# Mutating a nanobody against a beta-L-arabinofuranosidase domain-containing protein

The target is a beta-L-arabinofuranosidase domain-containing protein from Actinomycetes, and the sequence used here may be just one domain of it. The site consists mostly of loops and the C-terminal end of the chain, with a few strand residues alongside.

Target sequence: MVATLRVPSWAAGAAVVDRDGHRKAGPGSFSMRRRFSVGEEIHLDLPVAPRWTAADPRIDAVRGCVAVERGPLVLCVESTDIPGGPHVDHVRVDPDRPLRDDGAVTASGVLVEHTDAAWPYGQAGQRDRAGAPVRIPLVPYHSWAARGPSTMRVWLPTV

Starting nanobody (VHH): QVQLQESGGGLVQAGGSLRLSCAKSGRTLSIRRMGWFRQAPGKEREFVAAIISKLGITNYADSVKGRFTILRDKGMNTAYLQMNSLEPEDTAVYYCAALGSDPDSDPLEYFWGQGTQVTVSS

Numbering runs sequentially along each chain and follows no antibody scheme. Every structure and every verdict on binding here comes from computation, not experiment.

In the starting model, the binder's CDR1 lies against target Asp94, Asp96, Trp119 and Val159. CDR2 reaches the loop around target Arg63, and CDR3 runs along target Arg127 to Ala130. Framework residues meet the loop that carries target Trp119 and Pro120. Each variant is made from the best design so far and compared with it.

1. I52N ranks better and is carried forward. In CDR2, Ile52 only grazes target Gly64 and Thr158, and Asn52 makes similarly light contact with target Thr158 and Val159. Nearby, binder Phe47 gains packing against target Ala118, while binder Arg33 loses its hydrogen bonds to target Thr158. A small polar amide may suit the target's chain end better than a hydrocarbon does, but its direct contacts do not explain the gain.

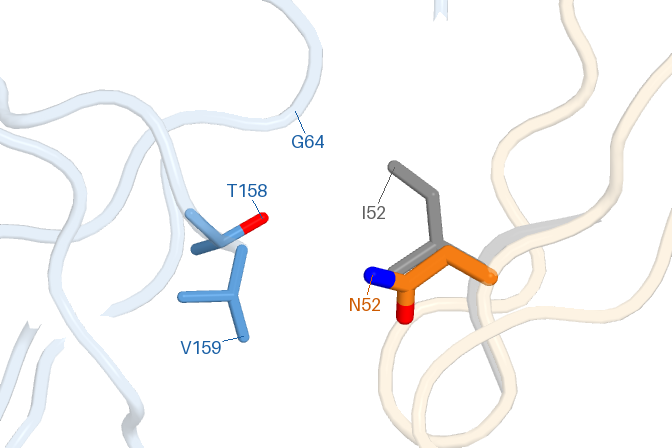
I52N beside target Gly64, Thr158 and Val159, with the old side chain in gray, the new one in orange and target residues in blue. Here and below, any dashes link polar atoms that lie close in one sampled model; the description keeps to bonds found in a majority of the models.

2. R32I/L108F is far less likely to bind, by the model, and is dropped. Arg32 in CDR1 forms salt bridges with target Asp94 and Asp96, and Leu108 in CDR3 rests on target Val159. The variant cannot be placed reliably, so its contacts are unknown. Removing a positive charge from an acidic patch is a plausible cause, though the bulkier Phe108 could also contribute.

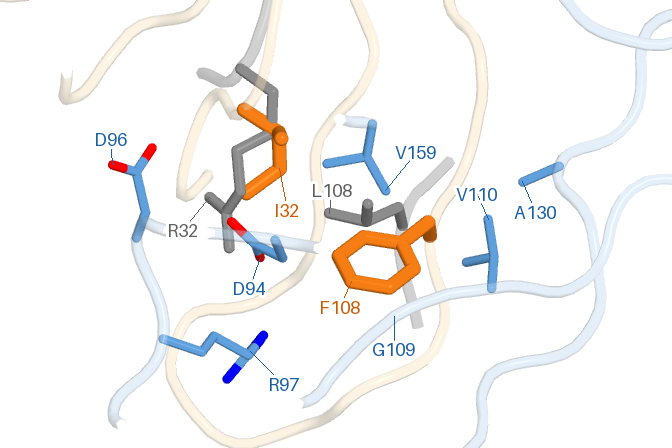
R32I/L108F with target Asp94, Asp96, Arg97, Ala130 and Val159.

3. A50L/E109D is predicted to be strongly deleterious. Before the change, Ala50 in CDR2 sits against target Trp119, while Glu109 in CDR3 hardly reaches target Asp128. No dependable complex emerges afterward. Leucine may be too large for the space beside the tryptophan ring, but its effect cannot be separated from that of shortening the acidic side chain.

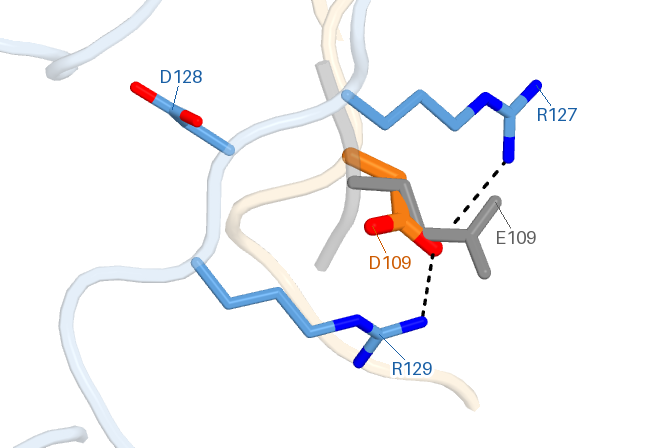
E109D near target Arg127, Asp128 and Arg129.

4. P107V is predicted to be neutral, so the best design so far keeps its proline. Either residue at this CDR3 position leans on target Arg129. Next door, binder Asp106 trades a backbone hydrogen bond to target Arg97 for a salt bridge. The loop apparently does not depend on the rigid proline ring, and another small hydrophobic residue does much the same job.

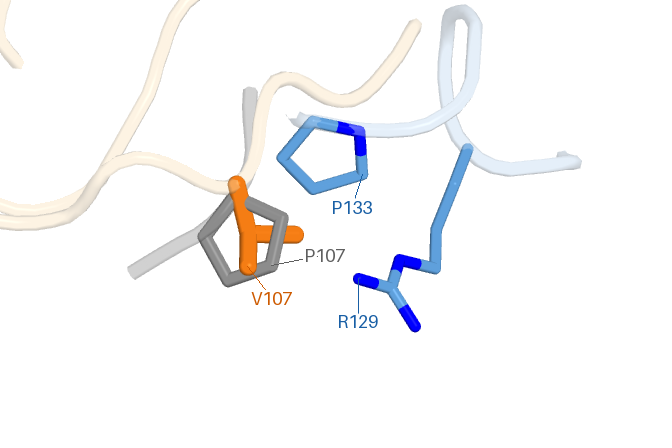
P107V with target Arg129 and Pro133.

5. L99R ranks far worse. Leu99 in CDR3 nestles against target Trp119 and Val159, and with arginine there the model finds no convincing binding arrangement. The likely problem is that a long, charged side chain enters a hydrophobic spot, where it would have to shed water and find extra room.

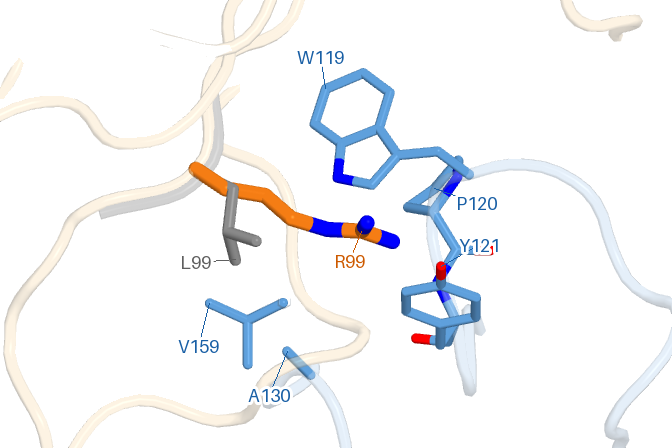
L99R, laid onto the earlier design's pose, with target Trp119, Pro120, Tyr121, Ala130 and Val159.

6. S101R is predicted to be very harmful. The small Ser101 in CDR3 hydrogen-bonds to target Arg97. An arginine would bring bulk and a like charge up to that partner, so repulsion or crowding is a reasonable guess. The variant's placement is too uncertain to confirm either.

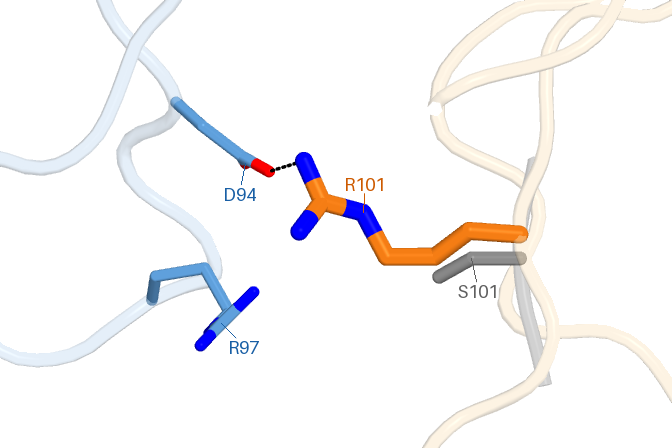
S101R next to target Asp94 and Arg97.

7. N59W/P107D is more likely to bind, by the model, and both mutations join I52N in the best design so far. In CDR2, Asn59 only brushes target Arg63, whereas Trp59 lies against target Ala118. In CDR3, Asp107 replaces proline's packing on target Arg129 with a salt bridge. Binder Asp104 also gains a salt bridge to target Arg97. A broader packing surface and a complementary charge both make chemical sense, but neither mutation is tested alone, so the credit belongs to the pair.

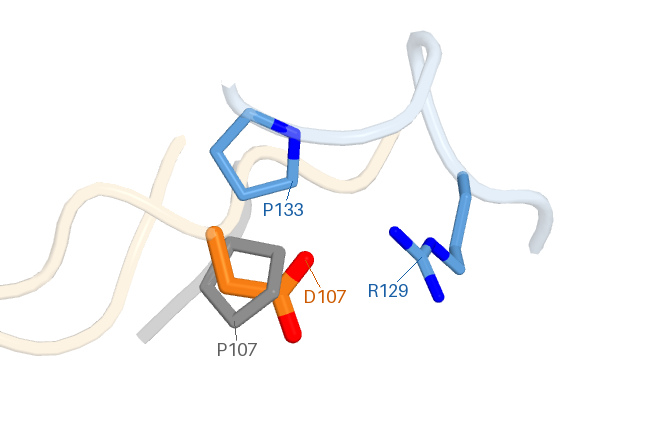
P107D with target Arg129 and Pro133.

8. With N52L, the design ranks far worse. In the best design so far, binder Asn52 now donates or accepts a hydrogen bond at target Thr158. Leucine's side chain can do neither, and the variant yields no trustworthy complex. Together with the earlier advantage of asparagine over isoleucine, this suggests that the position prefers a compact polar group to a hydrophobic one.

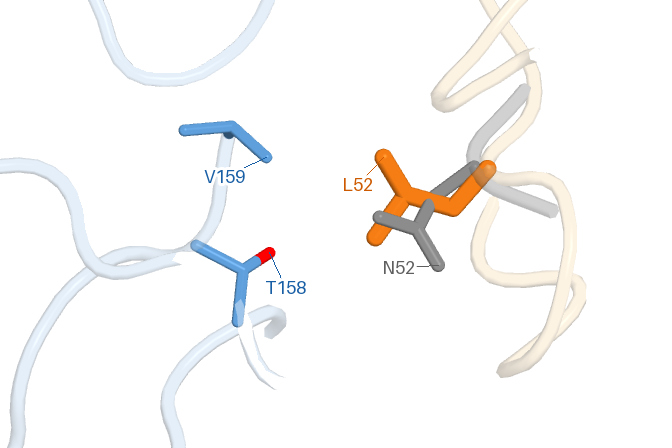
N52L, laid onto the earlier design's pose, with target Thr158 and Val159.

9. W59N/D106E is predicted to be highly deleterious. Returning binder position 59 to asparagine gives up the packing on target Ala118 for a faint contact with target Arg63. In CDR3, Asp106 has a salt bridge to target Arg97, a hydrogen bond to target Ser108 and packing against target Pro133. The longer Glu106 exchanges all of these for a salt bridge to target Arg135. Either mutation could account for the decline, and the second shows that keeping a charge does not guarantee keeping its partners.

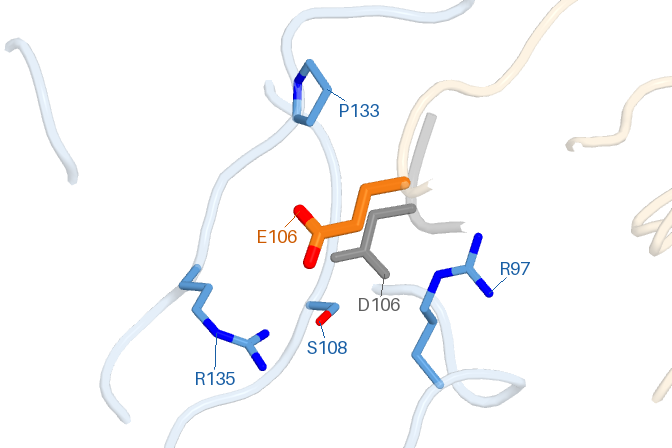
D106E among target Arg97, Ser108, Pro133 and Arg135.

10. A50V/L108V ranks worse and is not kept. Binder Ala50 at this stage only skims target Ala118, while Val50 reaches target Trp119. Binder Val108 retains leucine's backbone hydrogen bond with target Ala130, but packs against that alanine instead of target Val159. Valine may be too short at position 108, or the added bulk at position 50 may disturb its neighbors.

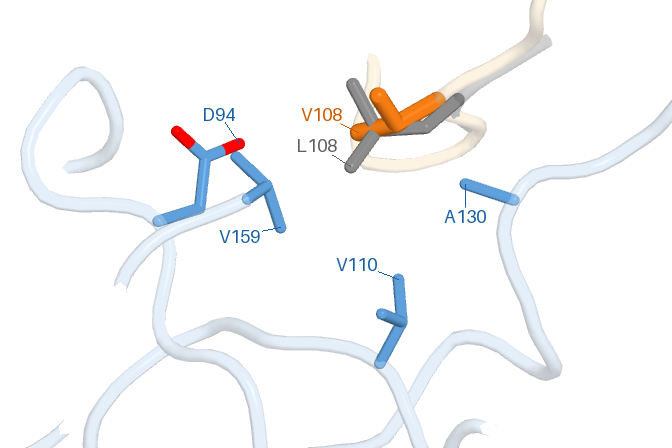
L108V with target Asp94, Val110, Ala130 and Val159.

11. L108G leaves the nanobody much less likely to bind, by the model. Binder Leu108 contributes both side-chain packing on target Val159 and backbone pairing with target Ala130, and the glycine variant has no well-defined position on the target. Glycine could still make the backbone bond in principle, so the loss probably reflects the missing side chain, a floppier CDR3, or both.

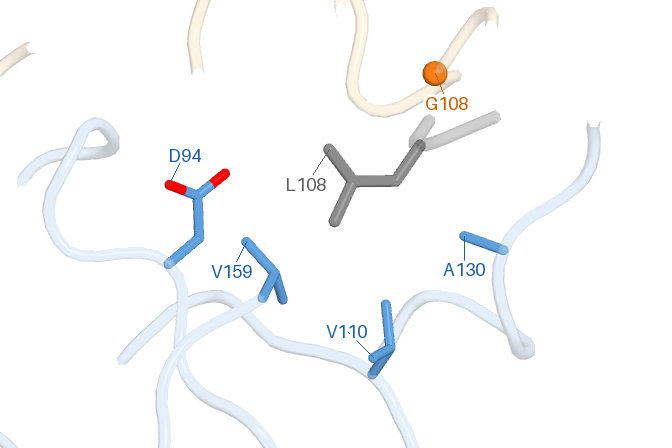
L108G with target Asp94, Val110, Ala130 and Val159.

12. T58E/Y110T is predicted to be very harmful. In CDR2, position 58 keeps its backbone hydrogen bond to target Arg63. In CDR3, Tyr110 spreads across target Tyr121, Gly122 and Asp128 to Ala130. Thr110 loses that packing, although it keeps the backbone bond with target Asp128 and adds a hydrogen bond to target Trp119. Binder Asn52 and Trp59 also lose contacts. A small polar residue may fill this space poorly, but an effect of the new charge at position 58 cannot be excluded.

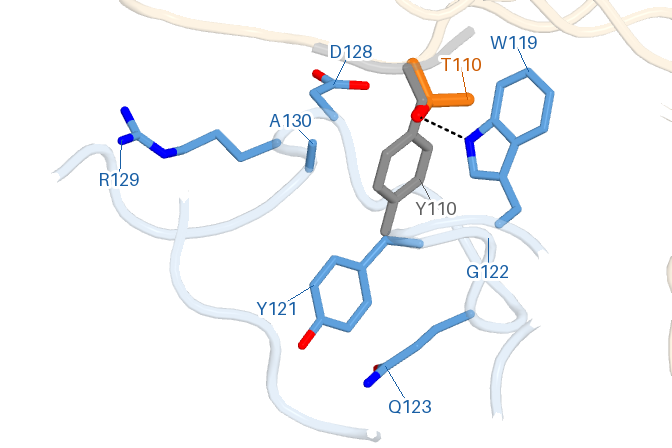
Y110T with target Trp119, Tyr121, Gly122, Asp128, Arg129 and Ala130.

13. Y110I is predicted to be beneficial and enters the best design so far. Binder Ile110 gives up tyrosine's contacts with target Gly122 and Ala130, but still packs against target Tyr121, Asp128 and Arg129, and the backbone bond to Asp128 stays. Elsewhere, binder Asn52 gains a hydrogen bond to the backbone of target Val159, and binder Glu109 settles against target Arg129. The position seems not to need an aromatic ring, and a compact hydrophobic side chain may let the surrounding residues fit better.

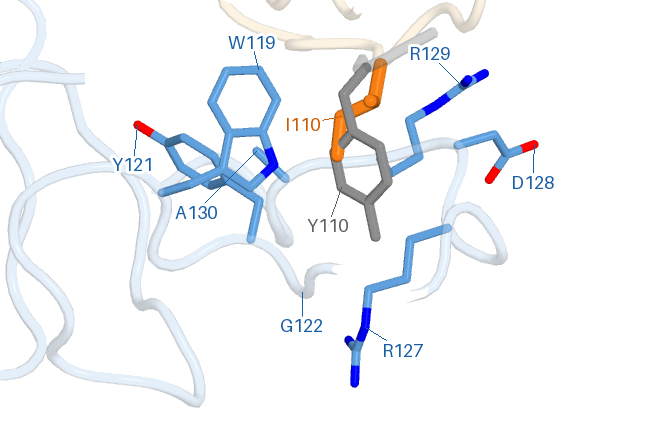
Y110I with target Trp119, Tyr121, Gly122, Asp128, Arg129 and Ala130.

14. R33V ranks far worse. Arg33 in CDR1 hydrogen-bonds to the target backbone at Ala117, Ala118, Thr158 and Val159 while lying against target Trp119. Valine preserves only the tryptophan contact, and binder Asn52, Trp59 and Ile110 lose interactions too. Arginine's reach and its hydrogen-bond donors appear to tie two separate stretches of the target together, which a short hydrocarbon cannot do.

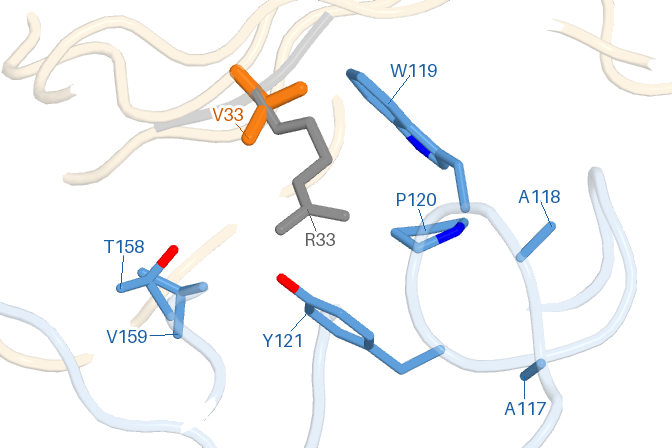
R33V with target Ala117, Ala118, Trp119, Thr158 and Val159.

15. D106V/L108Y ranks about the same and is not carried forward. Binder Val106 packs against target Pro133 but loses aspartate's polar bonds to target Arg97 and Ser108. Binder Tyr108 keeps leucine's contacts, extends onto target Asp94, Gly109 and Val110, and hydrogen-bonds to target Asp94 and Arg97. Meanwhile, binder Arg32 loses its salt bridge to target Asp96. Gains and losses may cancel, or each mutation may be harmless by itself.

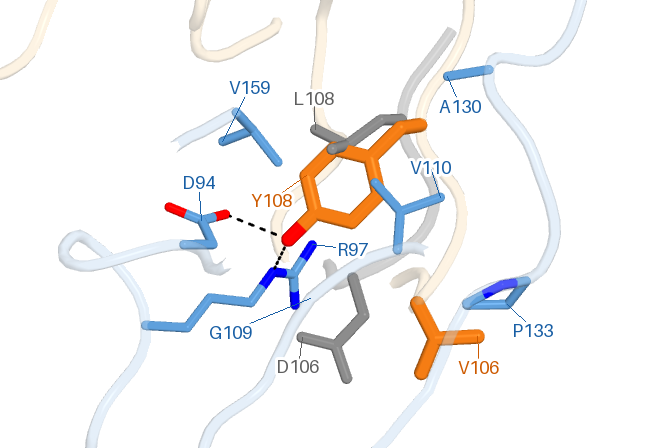
D106V/L108Y with target Asp94, Arg97, Gly109, Val110, Pro133 and Val159.

The best design overall is variant 13, which carries I52N/N59W/P107D/Y110I. It ranks far better than the starting nanobody, and its interface is predicted with confidence.

Final sequence: QVQLQESGGGLVQAGGSLRLSCAKSGRTLSIRRMGWFRQAPGKEREFVAAINSKLGITWYADSVKGRFTILRDKGMNTAYLQMNSLEPEDTAVYYCAALGSDPDSDDLEIFWGQGTQVTVSS

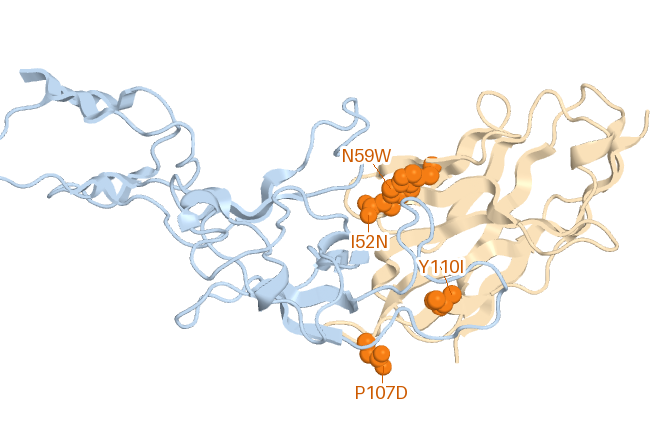
The whole final complex, with the target in pale blue, the binder in pale orange and the side chains that differ from the start as orange spheres.

For this target, the predictions favor a hydrophobic center around target Trp119, Tyr121 and Val159, supplied by binder Leu99, Leu108 and Ile110 with help from framework Phe37 and Phe47. Binder positions 108 and 110 also pair with the target's backbone, yet their side chains still matter. Position 108 appears to need substantial bulk, with tyrosine tolerated alongside D106V, and position 110 does better with isoleucine than with tyrosine.

Around that center, they favor a long hydrogen-bond donor at binder Arg33 and a small polar residue at Asn52, both facing the target's C-terminal end. Charges are matched locally: binder Arg32 faces target Asp94 and Asp96, while the acidic residues of CDR3 face target Arg97 and Arg129. Binder Trp59 and Asp107 are favored as a pair.

The clearest changes to avoid in the binder, by the model, are arginine at 99 or 101, leucine at 52, valine at 33 and glycine at 108. Enlarging Ala50, removing the charge of Arg32, lengthening Asp106 and placing threonine at 110 also look risky, though each is seen only together with a second mutation.